Mutating an antibody Fv against a small CPxCG-related zinc finger protein

Target, a bacterial small CPxCG-related zinc finger protein: MSDMFEVDREIKNTYLKMSIGKNTCPKCNSIFEVSVFNDDFPNRENELVSCPYCSSLVGYVRTSGTVRSYKIN

Starting Fv: VH: EVQLVESGGGLVQPGRSLRLSCTASGFTLSDYLMDWVRQAPGKGLEWVAEILPKEINYHTEYAESVKGRFTISRDDSKSIVYLQMNSLRTEDTALYYCTRNTSYRGSSDDHYGMDVWGKGTTVTVSS VL: DIQMTQSPSSVSASVGDRVTITCRASQSISRDLNWYQQKPGKAPKLLIYKASNLQSGVPSRFSGSGSGTDFTLTISSLQPEDFASYFCQQDITTPFTFGGGTKVEME

Folding the sequences together gives this model.
């Protein structure tokens, strides 16, 4: 519980800040989609984003909700 | 009563097909991400598939073990989620649960993880 | 895929005992870890979401902690209805993998 600031700071320092919508994976250069669900609550955190093509954790989005990433077809 | 009720399980031979149904009641199905999770006899839980709401074009994801054989779908007007299972294998023998995941829209309650589960429907694939 | 390693696989305990179950992810999942309880013949029930948040209706004797790769579920004083199996699950990336489970049984 008290470690939430440290986790958020570690994520911010390690991963690329991403946007809802299309993002480019910094590891494999694929373009993928990020969606956020249930983001209407005050407790926002840095939520990790995985690339759906290479499966690496590569970014984050600040949200109180759930993040999904998926391939663009 | 928020409730999920699965049906359509049974005993089938390998190579055959089954369609599972999951009827939702007590909530608006169209607002939610929906998943299937299975549990082989005496084994742990294995995620099978997820379908996203209409607003994300009903995007689907599958476990590698079922990709190309299983299809998750939904009919929000009937409050039903389906799992079409083709080319069934003995390894697909399990109790199949329908689950409600997080909501697309903010509701009065936080909805994280798989917060509603049905009782499951049994699929047995054997010769 | 992210492997979820749960330990112990079983624990024998008595009513009133403090029970600790651990879950390790093969790579950092931040705090995107859920805990489920499953009683024999029943569907799983969500206990904890996002590592440490208690689901509505779950008794306060359940608590979760951890972040990154190492997570813990604690039952502070075991009750008769807590004899069950417990599963962790990461929900950060597909496939949304579960731990192998921990059976808590009467000593």
């Amino acid at each position: 519980m008290s470690d939430m600031f440290e986790v958020d700071r570690e994520i911010k320092n390690t991963y690329l800040k991403m946007s809802i919508g299309k993002n480019t994976c910094p590891k494999c250069n694929s373009i993928f989609e990020v969606s956020v669900f249930n983001d209407d609550f005050p407790n926002r955190e840095n939520e990790l984003v995985s690339c759906p093509y290479c499966s690496s954790l590569v970014g984050y989005v600040r949200t109180s909700g759930t993040v999904r990433s998926y391939k663009i077809n | 009563e928020v409730q999920l009720v699965e049906s359509g399980g049974g005993l089938v031979q390998p190579g055959r097909s089954l369609r599972l149904s999951c009827t939702a009641s007590g909530f608006t199905l169209s607002d939610y991400l929906m998943d299937w999770v299975r549990q082989a006899p005496g084994k742990g839980l294995e995620w099978v598939a997820e379908i996203l709401p209409k607003e994300i074009n009903y995007h689907t994801e599958y476990a590698e073990s079922v990709k190309g054989r299983f299809t998750i779908s939904r009919d929000d007007s009937k409050s039903i989620v389906y799992l079409q299972m083709n080319s069934l294998r003995t390894e697909d023998t399990a109790l199949y649960y329908c689950t409600r995941n997080t909501s697309y829209r903010g509701s009065s309650d936080d909805h994280y993880g798989m917060d509603v589960w049905g009782k499951g429907t049994t699929v047995t694939v054997s010769s | 895929d992210i492997q979820m390693t749960q330990s112990p696989s079983s624990v024998s305990a008595s009513v009133g005992d403090r029970v600790t179950i651990t879950c390790r992810a093969s790579q950092s999942i931040s705090r995107d870890l859920n805990w489920y309880q499953q009683k024999p013949g029943k569907a799983p029930k969500l206990l904890i979401y996002k590592a440490s948040n208690l689901q509505s209706g779950v008794p306060s004797r359940f608590s979760g902690s951890g972040s990154g790769t190492d997570f813990t579920l604690t039952i502070s004083s075991l009750q008769p209805e807590d004899f069950a199996s417990y599963f962790c699950q990461q929900d950060i990336t597909t496939p949304f993998t579960f731990g192998g489970g921990t059976k808590v049984e009467m000593e």

Binder residues are labelled heavy or light, and numbering runs sequentially along each chain, not by an antibody scheme. All structures and outcomes came from computing and comparing predicted interfaces, and none was measured.

The site covered several target strands and their adjoining loops. In the starting model, heavy Leu33, Leu52, Ile56, His59 and Tyr104 lay over an aromatic patch formed by target Phe37 and Tyr70. Target Arg68 made a salt bridge with heavy Glu50 and rested against light Phe96, while CDR-H3 reached the loop bearing target Asn38 and Phe41. The light chain also met target Glu47, Leu48, Ser50 and Leu57. Each candidate was built from, and compared with, the best design up to that point, called the parent sequence.

Candidate 1. With heavy Asp110Pro included, the binder was predicted to track the parent sequence closely. In CDR-H3, the aspartate had leaned on target Phe41, and proline did the same, offering a nonpolar ring in place of a charge. Elsewhere, light Ser30 lost its contact with target Leu48. The mutation was not kept.

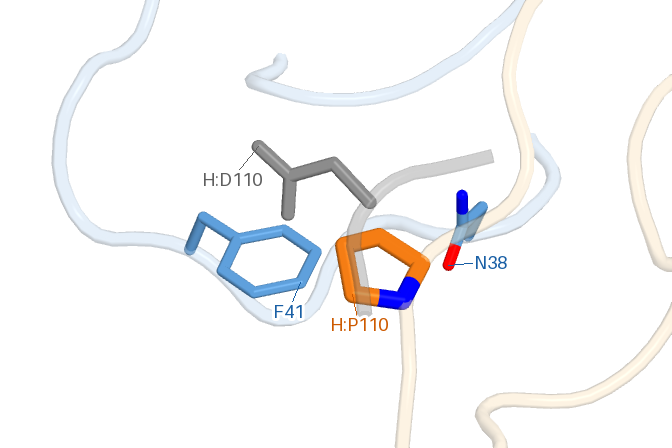
Heavy Asp110Pro beside target Asn38 and Phe41, with the old side chain in gray, the new one in orange and target residues in blue. The close-ups each come from a single predicted structure, whose polar contacts are dashed; the text counts only contacts that most of the models share.

Candidate 2. Upon heavy Ile56Lys, the complex was predicted to form about as readily. The CDR-H2 isoleucine had touched target Phe37 and Tyr70. Lysine kept the first, left the second, and lay against target Ser35 with a hydrogen bond; light Gln27 also picked up target Leu57. The new contacts may have offset the lost hydrophobic one. The parent sequence stayed as it was.

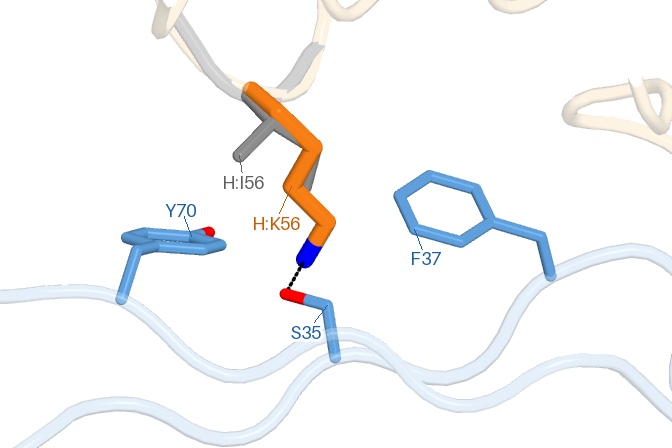
Heavy Ile56Lys with target Ser35, Phe37 and Tyr70.

Candidate 3. Summed up briefly, the prediction for heavy Glu50Tyr + light Ile29Leu + light Arg31Tyr was far worse. Heavy Glu50 in CDR-H2 had paired with target Arg68, while in CDR-L1, light Ile29 had grazed target Leu48 and light Arg31 had lain on target Met4. The mutant could not be placed reliably, so its contacts were unknown. Loss of the salt bridge was a plausible cause, though no mutation was tested separately. All three were dropped.

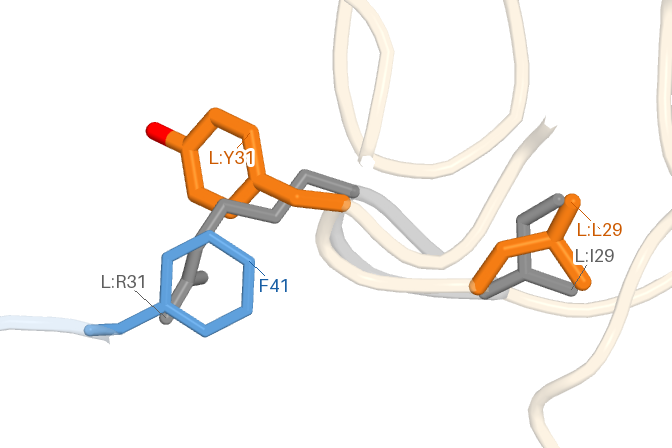
Light Arg31Tyr and Ile29Leu with target Phe41, the old binder laid onto the new pose.

Candidate 4. Predicted affinity after heavy Glu50Trp + heavy Ile56Tyr + light Lys50Arg: greatly reduced. Tryptophan removed the acidic partner of target Arg68, tyrosine added bulk at target Phe37 and Tyr70, and arginine replaced the CDR-L2 lysine that had bridged to target Glu47. No dependable pose emerged. The light mutation preserved its charge, so suspicion again fell on heavy position 50, without proof. The set was discarded.

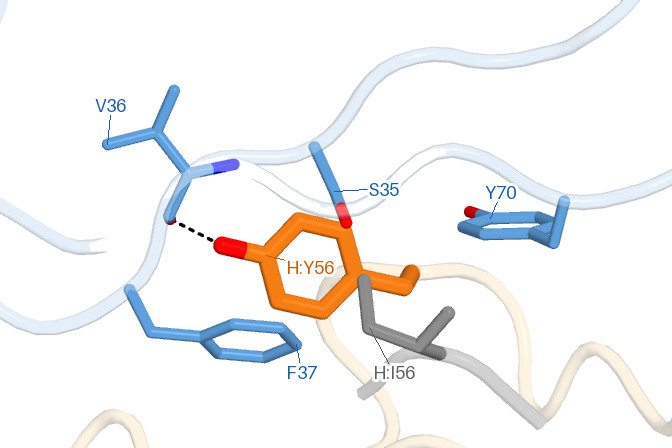
Heavy Ile56Tyr with target Ser35, Val36, Phe37 and Tyr70.

Candidate 5. With heavy Pro53Val + light Arg31Asn + light Phe96Trp included, the binder was expected to underperform the parent sequence. Heavy Pro53 in CDR-H2 had made no lasting contact, light Arg31 had touched target Met4, and light Phe96 in CDR-L3 had supported target Arg68. The new arrangement was uncertain. A loosened CDR-H2 or crowding by the larger tryptophan could have contributed, but the effects could not be separated. None was retained.

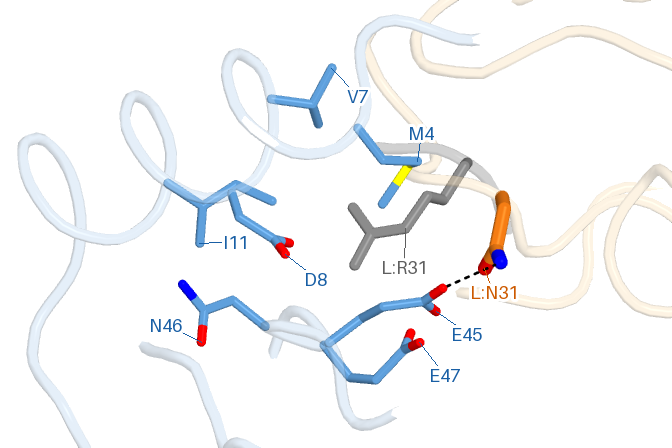
Light Arg31Asn with target residues including Met4, Val7, Asp8 and Glu47.

Candidate 6. Upon light Ile92Phe, the complex was predicted to form far less readily. This CDR-L3 isoleucine had sat against target Leu48 and Leu57, and with phenylalanine the model found no trustworthy placement. Both side chains are hydrophobic, so the result suggested that shape mattered here: a branched aliphatic group fitted where a larger, flat ring apparently did not. Isoleucine stayed.

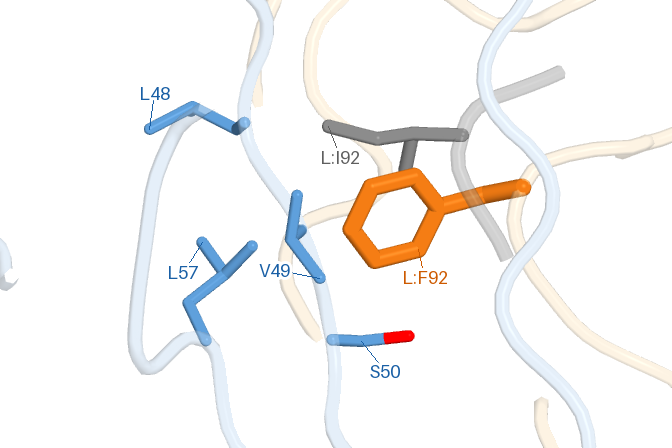
Light Ile92Phe with target Leu48, Val49, Ser50 and Leu57.

Candidate 7. In a word, the prediction for heavy Pro53Tyr + heavy Ile56Phe was worse. Of these CDR-H2 residues, only the isoleucine had steadily engaged the target, at Phe37 and Tyr70, and the mutant's contacts could not be read with confidence. Two new rings may have crowded the patch, or the loop may have needed its proline for shape. The pair was set aside.

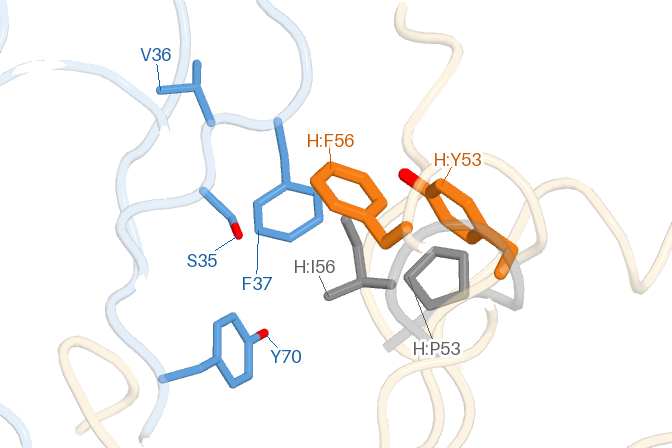
Heavy Ile56Phe and Pro53Tyr with target Ser35, Val36, Phe37 and Tyr70.

Candidate 8. Modelled affinity after light Thr93Val: improved. The CDR-L3 threonine had hydrogen-bonded to target Ser50. Valine, similar in size but with a methyl in place of the hydroxyl, settled against target Pro52. Light Ile2 gained contact with target Ser55, light Ile92 with target Ser50, and heavy Tyr104 formed a backbone-to-backbone hydrogen bond with target Asn38. Nonpolar packing and the accompanying adjustments seemed to outweigh the lost bond. This became the parent sequence.

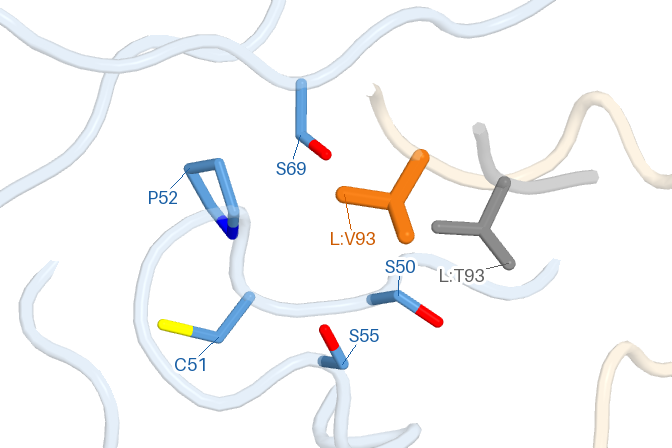
Light Thr93Val with target Ser50, Cys51, Pro52, Ser55 and Ser69.

Candidate 9. With heavy Glu50Tyr + heavy Ser103Gln included, the binder was predicted to fall far below the parent sequence. The glutamate had bridged to target Arg68, and the CDR-H3 serine had hydrogen-bonded to target Asn38. Neither replacement could be located reliably. As in candidates 3 and 4, a large loss accompanied removal of heavy Glu50, which implicated the salt bridge, although other mutations were present each time. Neither was kept.

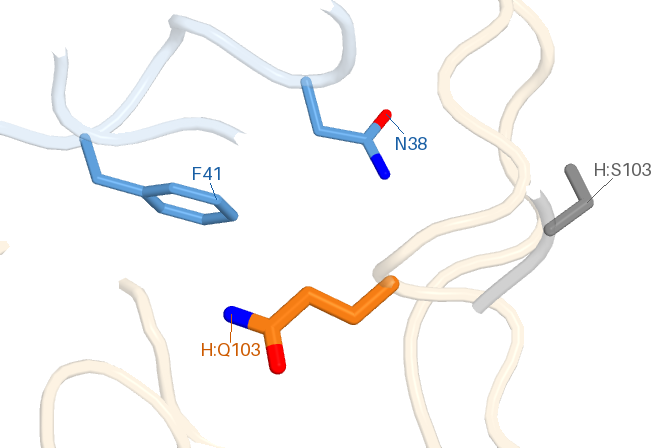
Heavy Ser103Gln with target Asn38 and Phe41, the old binder laid onto the new pose.

Candidate 10. Upon heavy His111Asp, the modelled complex formed less readily. In the current parent sequence this CDR-H3 histidine had no consistent target contact, and aspartate only brushed target Asn38. The backbone hydrogen bond between heavy Tyr104 and target Asn38 disappeared, suggesting an indirect cost through the shape of the loop. The candidate was dropped.

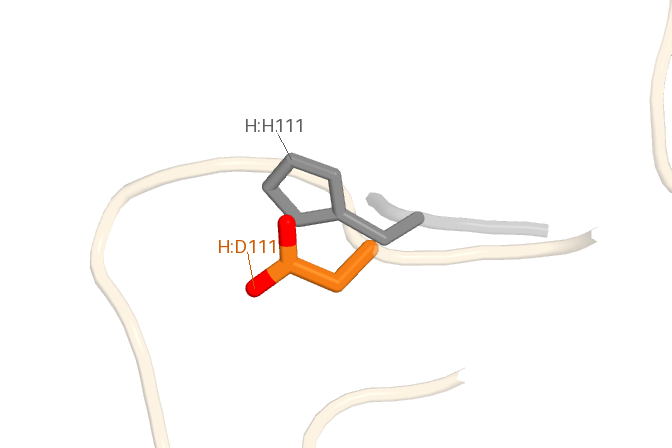
Heavy His111Asp, with no target residue near enough to be drawn.

Candidate 11. In a word, the computed effect of heavy Tyr104Ile was neutral. Isoleucine preserved this CDR-H3 position's packing against target Phe37, so an aromatic ring appeared unnecessary. The backbone bond to target Asn38 was lost without evident cost, which cautioned against blaming that bond alone for candidate 10. Tyrosine remained.

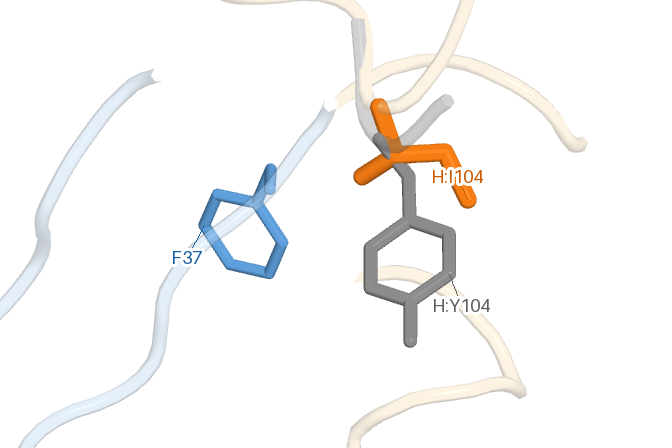
Heavy Tyr104Ile with target Phe37.

Candidate 12. Predicted affinity after heavy Ile56Pro: essentially unchanged. Proline held on to target Phe37 but gave up target Tyr70, as lysine had. This CDR-H2 position apparently did not need to reach both rings. The parent sequence kept its isoleucine.

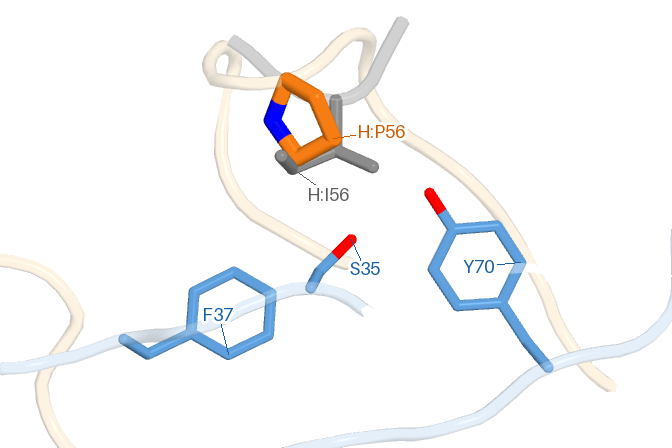
Heavy Ile56Pro with target Ser35, Phe37 and Tyr70.

Candidate 13. With heavy Ser108Gly included, the binder was expected to bind less well than the parent sequence. Serine had skimmed target Phe41, and glycine made only glancing contact with target Asn38, Phe41 and Ser64. These contacts did not explain the loss, though glycine may have made CDR-H3 too flexible. Serine stayed.

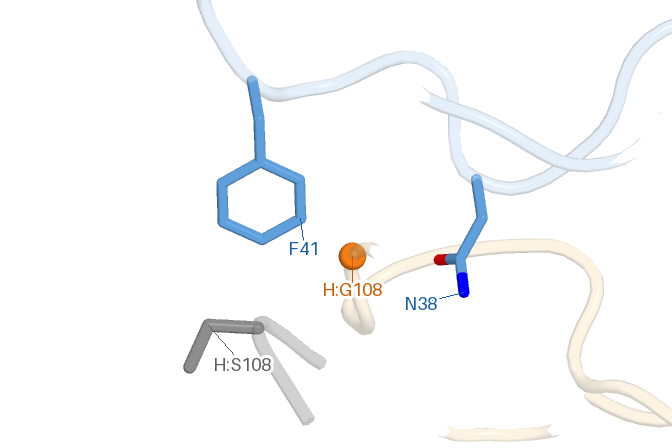
Heavy Ser108Gly with target Asn38 and Phe41, the old binder laid onto the new pose.

Candidate 14. Upon heavy Asp110Pro + heavy His111Asp + light Asp32Lys, the complex was predicted to form more readily. None of the replaced residues had held a stable contact in the parent sequence. Heavy Pro110 now rested on target Asn38 and Gly65, while heavy Asp111 remained unengaged. In CDR-L1, light Lys32 made a salt bridge with target Glu47 and a hydrogen bond with target Thr66. The starting model had placed light Asp32 near that same glutamate, so the charge reversal plausibly replaced repulsion with attraction. Alone, the proline had been neutral on an earlier parent sequence and the aspartate unfavorable on this one. That made lysine the likeliest contributor, but it was not isolated, and the mutations may have cooperated. All three were carried forward.

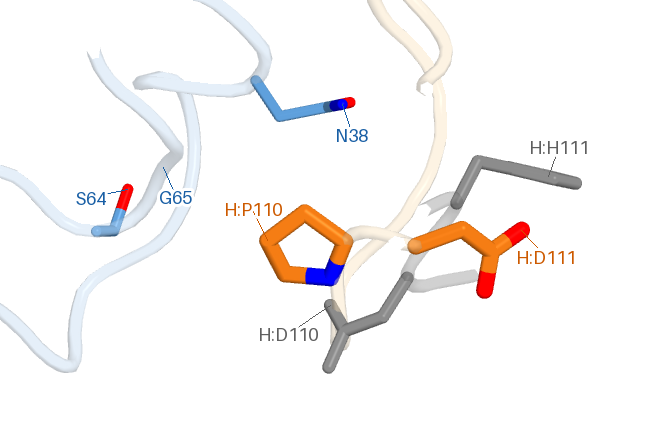
Heavy Asp110Pro and His111Asp with target Asn38, Ser64 and Gly65.

Candidate 15. Put in one word, the prediction for heavy Arg105Lys + light Ser28Gly was better. Before and after, heavy position 105 in CDR-H3 only grazed target Asn38, as light position 28 in CDR-L1 did target Leu57. Light Val93 gained packing against target Ser55. A small shift of the loops was possible, but the mutated residues' own contacts did not explain the gain, and neither could be credited alone. Both were kept.

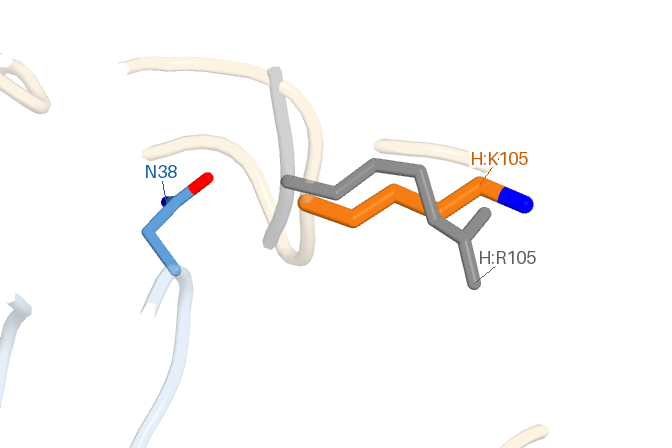
Heavy Arg105Lys with target Asn38.

Candidate 15 was the best design overall, with a confidently modelled interface and predicted binding far better than at the start. It carried heavy Arg105Lys + Asp110Pro + His111Asp and light Ser28Gly + Asp32Lys + Thr93Val.

Final Fv: VH: EVQLVESGGGLVQPGRSLRLSCTASGFTLSDYLMDWVRQAPGKGLEWVAEILPKEINYHTEYAESVKGRFTISRDDSKSIVYLQMNSLRTEDTALYYCTRNTSYKGSSDPDYGMDVWGKGTTVTVSS VL: DIQMTQSPSSVSASVGDRVTITCRASQGISRKLNWYQQKPGKAPKLLIYKASNLQSGVPSRFSGSGSGTDFTLTISSLQPEDFASYFCQQDIVTPFTFGGGTKVEME

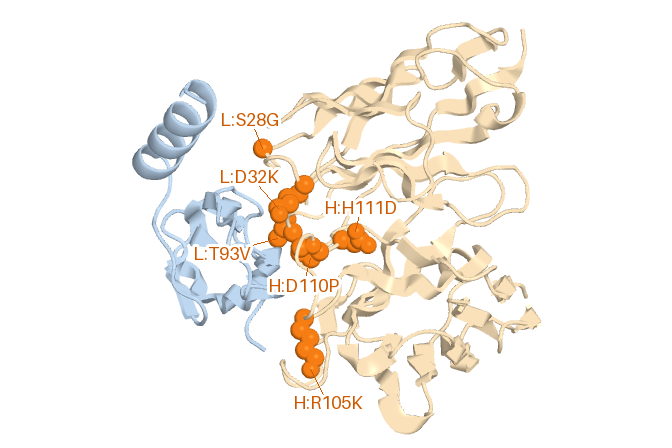
The whole final complex, with the target in pale blue, the binder in pale orange and side chains that differ from the start as orange spheres.

Against this target, the predictions favored two complementary charges: an acid at heavy 50 for target Arg68, and a lysine at light 32 for target Glu47. They also favored compact aliphatic side chains in CDR-L3, with light Ile92 on target Leu57 and light Val93 on target Ser50, Pro52 and Ser55. Heavy Leu33, Leu52, Ile56, His59 and Tyr104 covered the patch at target Phe37 and Tyr70, where heavy 56 tolerated lysine or proline and heavy 104 tolerated isoleucine. CDR-H3 held target Asn38 through heavy Ser103, backbone hydrogen bonds and heavy Pro110.

The predictions argued against phenylalanine at light 92, glycine at heavy 108 and aspartate at heavy 111 on its own. On the weaker evidence of combined mutations, they also argued against replacing heavy Glu50 with an aromatic residue, removing heavy Pro53, or placing an aromatic ring at heavy 56.